Designing a minibinder against a CheY-like receiver domain

The surface this binder covers is a helix bearing methionines, a phenylalanine and several charged side chains, together with nearby loops, one of them rich in proline. It belongs to a Thermodesulfobacteriota response regulator with CheY-like receiver, AAA-type ATPase and DNA-binding domains. All structures and binding effects described here are computed predictions, and none has been measured.

Target: MSARTILIIEDEMHMRRFLGTLFEMAGFEPLLARNGEEGIKAARTRKPGIILLDMMMPRQGGLVTYRQLKTEPDLAAIPVVVLSGVPRDTALHALPMLSAIHGFPLSEPEAYLEKPPKPDELVPLIERIMLERDAARAGNNTLPAP

Starting binder, 78 residues: MDELYRLLRENLDPEEAEEIIAEIERIKSPVIQKHLYKSIKYYVEFSPGSNKAFFAEFVRRLMRNFAEFDEEEEEEER

Predicted starting complex, target first:
């Protein structure tokens, strides 16, 4: 019920701290990761309610991190919102290629936002996704019908 | 830094702006000051509205958050 933890995977310090502060003020517990390796480790340890992923990270690319998040069974159910500096169509066309190359289907992210994100758009989007996820989890843990 | 202080003075009540500026001037790390400036500039550019109280709270929390995580991240960002 109080799982308002958001994992922010972003390599630029000013953006990572900006997002962390923004979501802290919105009532989340921010977890900050500087790259995909830190992000995966934090996701495994803390099981956040939602992940905000910068798709264009240079060391461990955002697509690779996304694949890892969605193929690891304990992590696959965590909603992922993608931030990217490339047009949406370009980023989303890469998902089918990764699926074909790895032989594993990858679902689309919960949402895709082009950088720079506006706080007034980003925070309500994240809150909406969390509410929808919480409602689905409540149904899964109790009677399936209201 | 002149631009950062101008942004703070334009978007905060005068007493609060000067309190925050004094806190920023006590930060010894140029790397942290640079990233603080970038974050505040981004907020001013892309946040709607001019709610001074919310902006002041954002800046104060941002400064605390930089202080809590600065040593490893500062080394990475150099």

Each mutant is compared with the parent, the best design so far. Substitutions are always in the binder.

Binder F46 rests on target P116, and binder F66 on target M13 and R17. How does F46Q+F66Y fare? It scores above the start and becomes the parent. Both new residues keep those contacts, although binder E76 loses a salt bridge to target R34. More polar side chains may suit these sites, but the contacts do not explain the gain or assign it to either substitution.

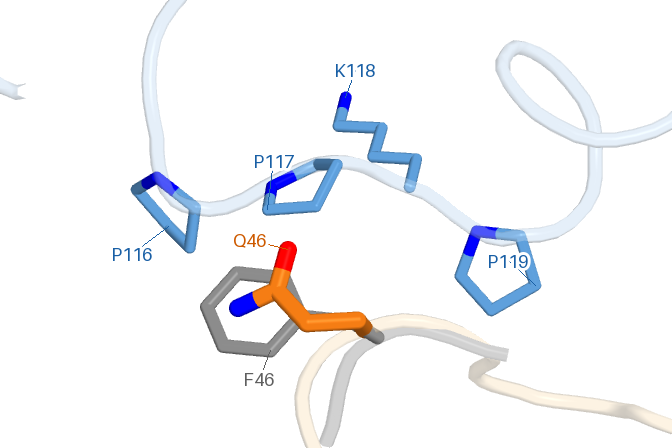
F46Q beside target P116 to P119, with the old side chain gray, the new one orange and target residues blue, as in all close-ups. Dashes in these pictures mark polar contacts in a single prediction; the text goes by what most predictions agree on, which may be fewer bonds.

What does S39F+R61M do, given that S39 hydrogen-bonds to the backbone of target H14, while R61 forms a salt bridge with target E24 and lies against M25? The mutant scores far below the parent. No reliable bound arrangement emerges. Both polar interactions become impossible and phenylalanine may crowd the serine's site, so either substitution could be responsible.

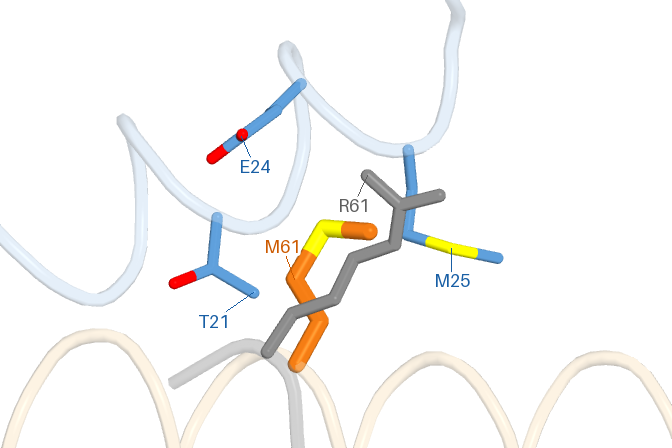
R61M with target T21, E24 and M25.

What if R61N alone replaces the arginine that touches target E24 and M25? This scores below the parent. Asparagine still meets M25, but it is short and neutral, and the missing salt bridge is the likely cost.

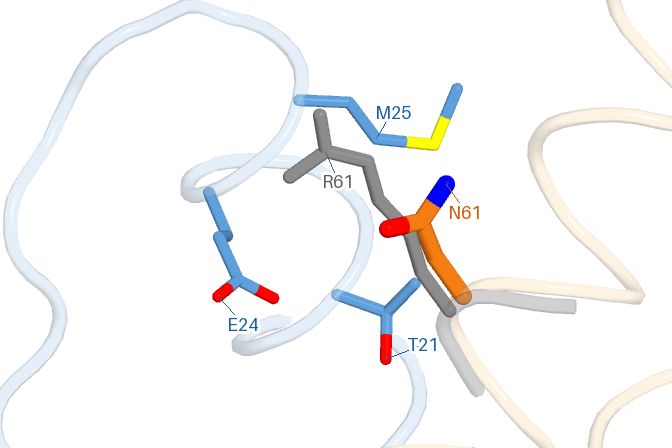
R61N with target T21, E24 and M25.

In the parent, E57 lies against target M25 and E77 has no lasting contact. Where does E57R+E77A land? It scores above the parent, and both substitutions carry forward. R57 keeps the M25 contact, while A77 and binder E73 now pack against target M13. Alanine may let the binder's last helix settle onto that methionine, though the arginine could also contribute.

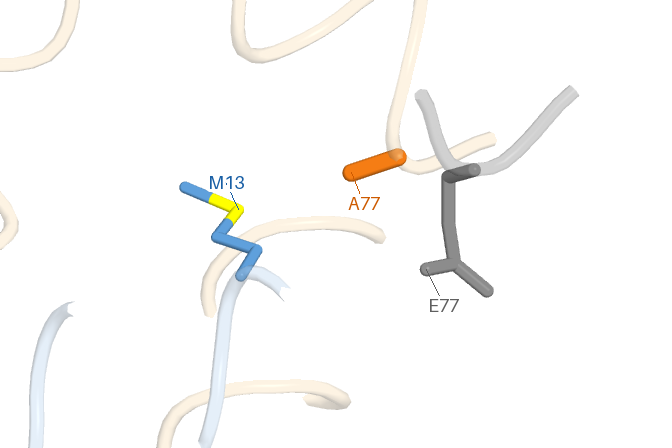
E77A with target M13.

Binder E73 touches target M13 and forms salt bridges with R16 and R17. What follows from reversing its charge with E73K? The mutant scores below the parent. Lysine puts a positive charge near R17, binder N65 loses its hydrogen bond with that arginine, and A77 leaves M13. Repulsion in place of attraction probably accounts for the drop.

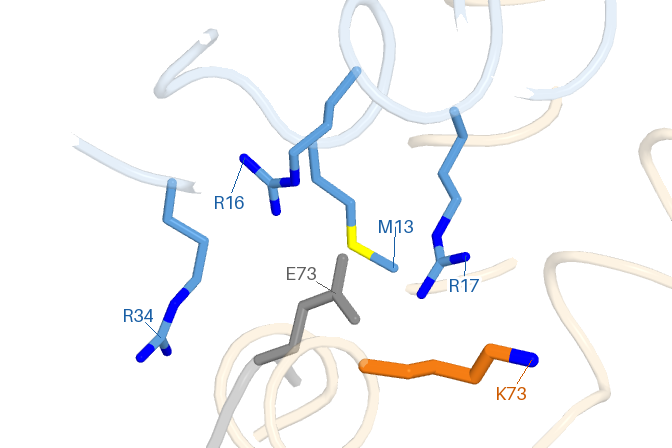
E73K with target M13, R16, R17 and R34.

And if that same glutamate becomes aromatic, in E73W? This also scores below the parent. Tryptophan lies against target M13 and R17, binder F69 gains contact with R17, and E76 reaches M13 and R16, but the same N65 and A77 contacts disappear. Added packing apparently cannot replace an acid paired with both arginines.

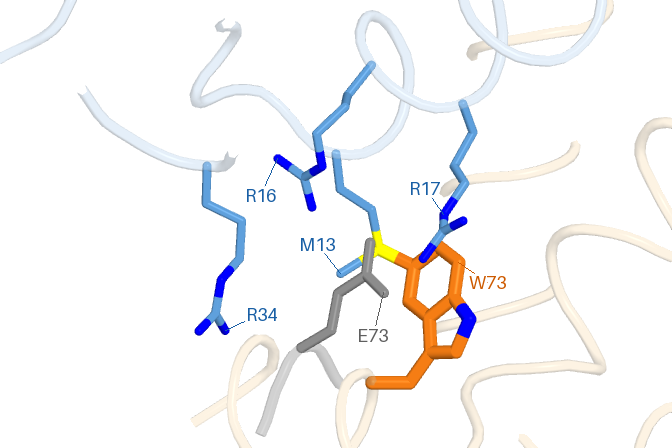
E73W with target M13, R16, R17 and R34.

Binder N65 hydrogen-bonds with target R17, T21 and E24, and binder E72 forms a salt bridge with target R34. How does N65Q+E72V compare? It scores far below the parent. The longer glutamine keeps two bonds but merely rests against T21, valine hardly reaches R34, and binder R61 loses T21 and its E24 salt bridge. A disturbed polar network is a plausible cause, though the two substitutions cannot be separated.

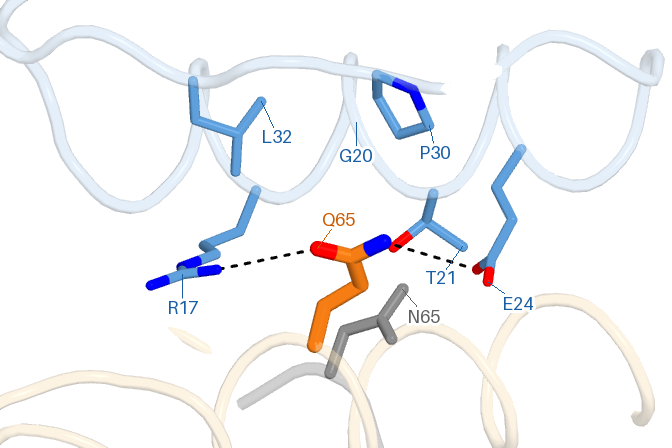
N65Q with target residues including R17, T21 and E24.

What happens with Y42L, where the tyrosine contacts target M15, F18 and P116 and hydrogen-bonds to the backbone of P117? The mutant scores above the parent and takes its place. Leucine keeps only M15 and F18, while binder Q46 gains P117. A smaller nonpolar side chain may fit this patch well enough to outweigh the lost bond.

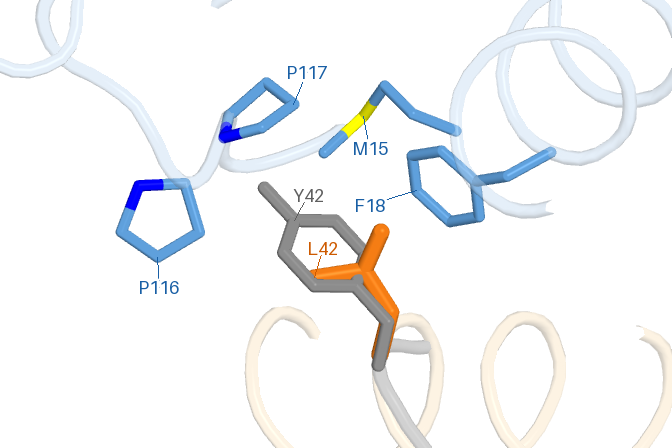
Y42L with target M15, F18, P116 and P117.

S39A removes the hydroxyl that bonds to the backbone of target H14. What is the effect? The design scores below the parent. Alanine only grazes H14 and F18, and binder H35 loses its H14 contact, although E76 gains a salt bridge to target R16. The serine's bond probably helps seat this helix.

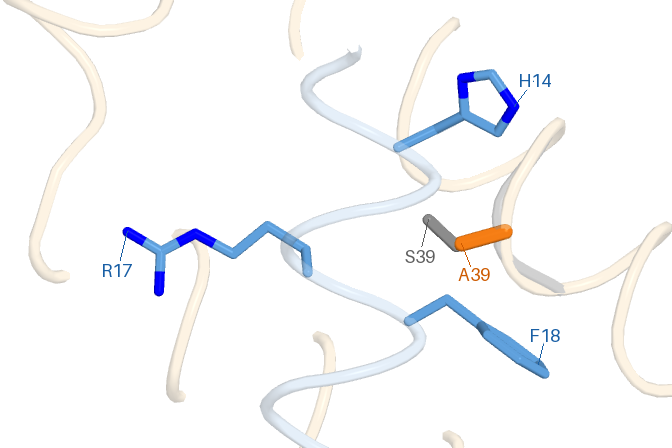
S39A with target H14, R17 and F18.

Binder H35 sits against target M13 and H14, and binder Y43 against target F18. What comes of H35N+Y43F? It scores about level with the parent, which stays. Both residues keep their partners, and N35 adds a hydrogen bond to the H14 backbone. The tyrosine's hydroxyl seems unnecessary for packing on F18.

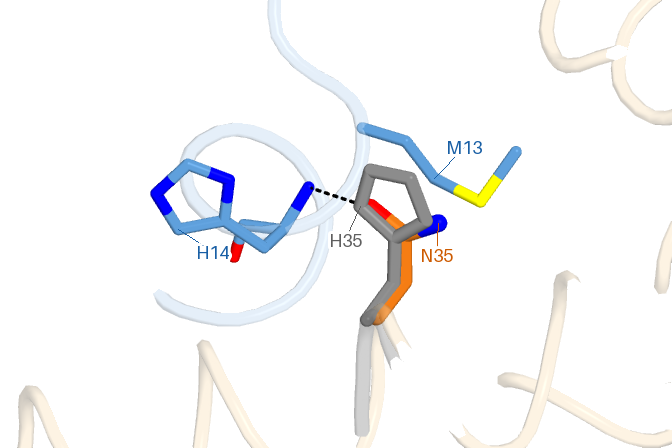
H35N with target M13 and H14.

How does H35N+S39A do, changing both the histidine on target M13 and H14 and the serine bonded to H14? It scores below the parent, as S39A does alone. N35 bonds to the H14 backbone and E76 pairs with target R16, but A39 makes only faint contact. The new bond apparently cannot stand in for the serine's.

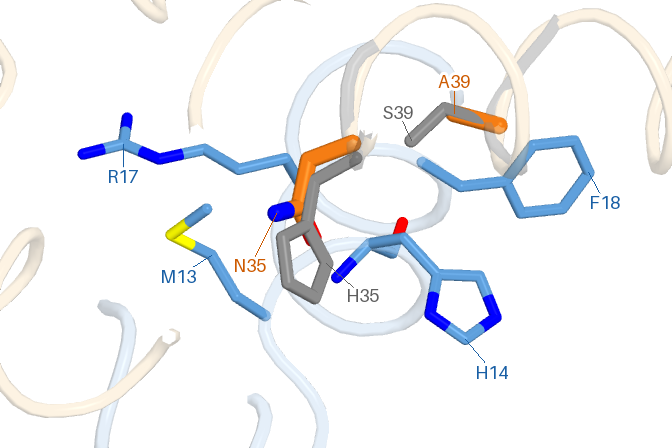
H35N+S39A with target M13, H14, R17 and F18.

Binder F69, in a loop, only brushes target M13 and R17. What about H35N+F69Q, which replaces it along with that histidine? The mutant scores on a par with the parent. N35 again makes its bond, and Q69 just skims R17, suggesting that the ring contributes little.

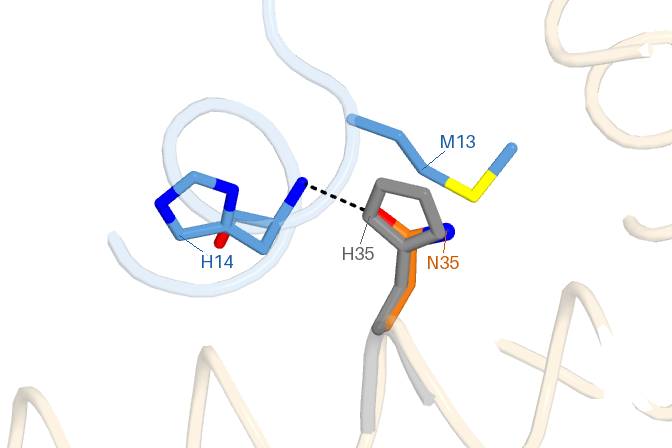
H35N with target M13 and H14.

S39 bonds to target H14, and R61 now lies along target T21, E24 and M25 with its salt bridge intact. Where does S39A+R61L rank? It scores below the parent. Leucine keeps the packing, but both polar links vanish, and binder F58 loses target L22. Since S39A alone is already costly, the leucine's share is uncertain.

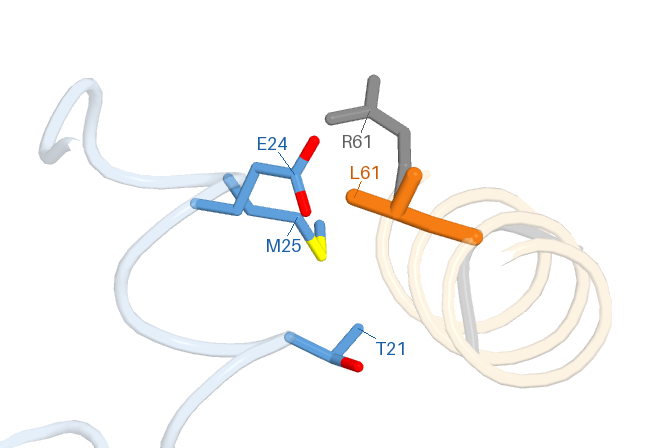
R61L with target T21, E24 and M25.

What does H35N do by itself at the site against target M13 and H14? It scores much the same as the parent. The packing remains and the backbone bond appears, so an extra hydrogen bond need not improve predicted binding, perhaps because it only replaces one with water.

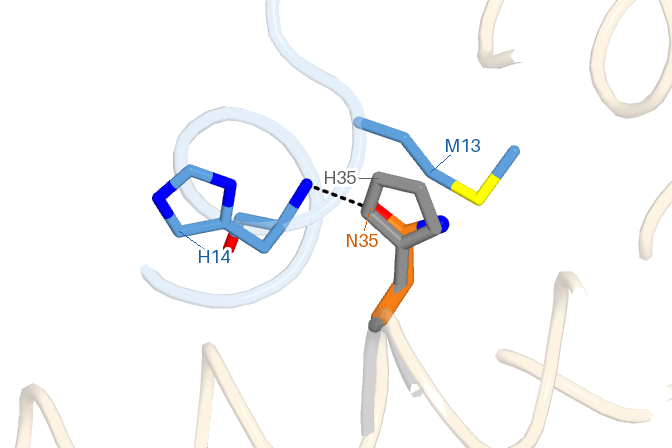
H35N alone, with target M13 and H14.

Binder K34, next to that histidine, has no stable target contact. How does K34E+H35N turn out? Again the design scores level with the parent. N35 behaves as before, and E34 finds no lasting partner, which probably explains why the charge reversal goes unnoticed.

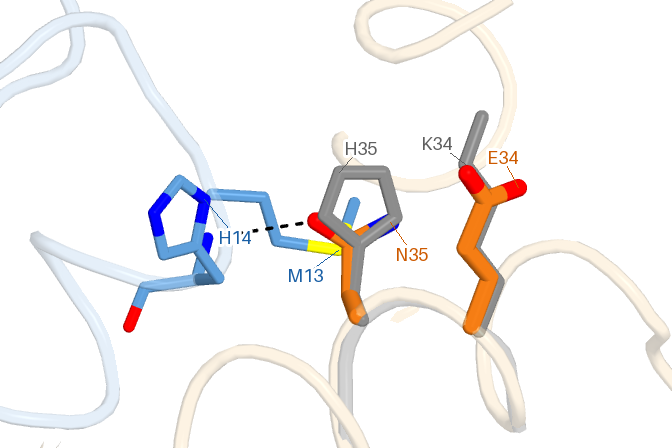
K34E+H35N with target M13 and H14.

Binder F54 touches target M25, and binder Y66 touches target M13 and R17. What is the result of F54T+Y66F? It scores about even with the parent. Threonine scarcely reaches M25, while phenylalanine keeps both of the tyrosine's contacts. The ring at 66 seems sufficient without its hydroxyl.

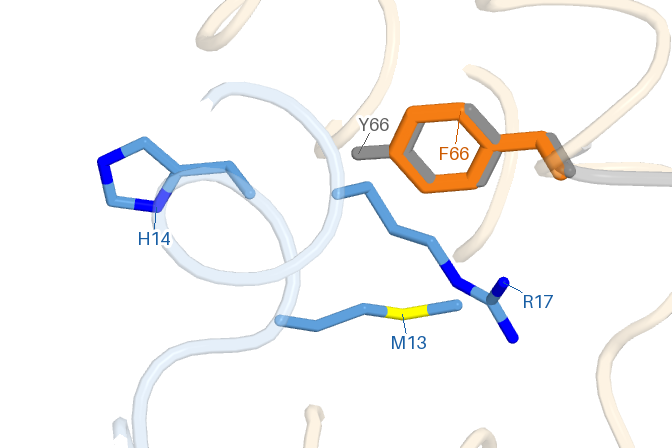
Y66F with target M13, H14 and R17.

Binder L62 packs against target R17 and T21. What does L62R bring? The mutant scores far below the parent. Arginine adds a hydrogen bond to T21, and binder E72, E73 and F54 gain contacts, but the S39 bond to target H14 breaks, F58 leaves L22 and Y66 leaves M13. A long positive side chain beside target R17 probably forces the interface to shift.

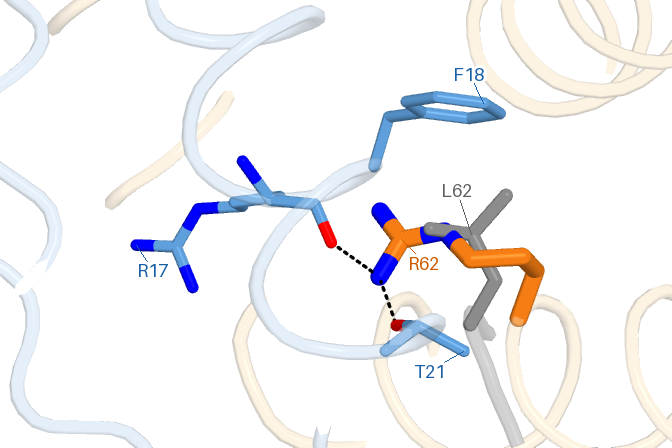
L62R with target R17, F18 and T21.

How does S39V+E68F fare, replacing the serine bonded to target H14 and a glutamate that only grazes target R17? It scores far below the parent. Valine packs against H14 and F18 without the bond, and F68 has no consistent contact. Binder H35, L42 and Y43 gain interactions, but L62 loses R17 and Y66 loses M13. The branched valine may displace the helix, though E68F could share the blame.

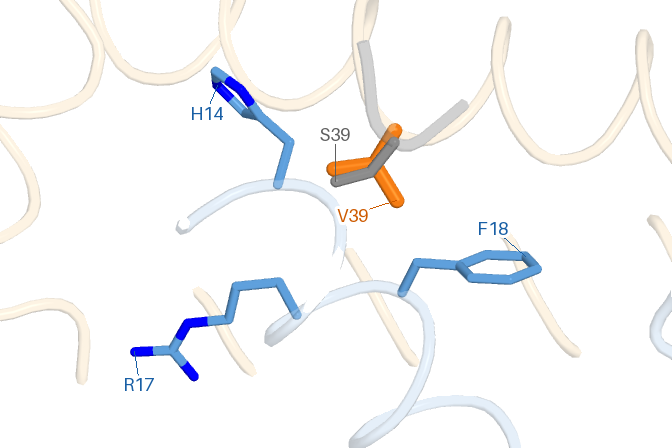
S39V with target H14, R17 and F18.

What does F54T do alone, taking the ring off target M25? It scores essentially the same as the parent. Threonine makes only slight contact, and binder F58 and R61 probably cover the methionine adequately.

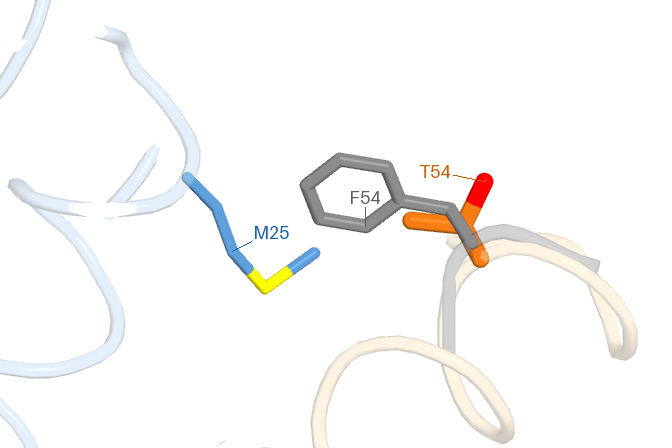
F54T with target M25.

The best design carries Y42L+F46Q+E57R+F66Y+E77A. It scores far above the start, and its interface is predicted with confidence.

Final binder: MDELYRLLRENLDPEEAEEIIAEIERIKSPVIQKHLYKSIKLYVEQSPGSNKAFFARFVRRLMRNYAEFDEEEEEEAR

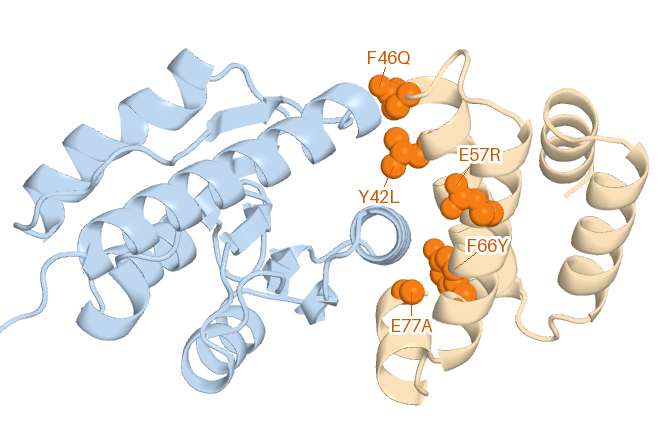
The whole final complex, with the target pale blue, the binder pale orange and side chains that differ from the start shown as orange spheres.

The predictions favor nonpolar packing along the target helix, held by a few well-placed polar groups. Binder L42 suits target M15 and F18 better than tyrosine does, and L62 belongs against R17 and T21. F58, never substituted, spans target F18, T21, L22 and M25. Either phenylalanine or tyrosine appears to serve at binder positions 43 and 66. Q46 by the target's prolines and A77 on M13 are retained, although each arrived with a second substitution.

The favored polar residues are serine at 39 for the target H14 backbone, arginine at 61 for E24, glutamate at 73 for R16 and R17, and probably asparagine at 65 for R17, T21 and E24. Binder positions 34, 35, 54 and 69 tolerate the changes tried. The predictions argue against positive charge at 62 or 73, nonpolar replacements at 39, and trading the salt bridges at 73 for bulk.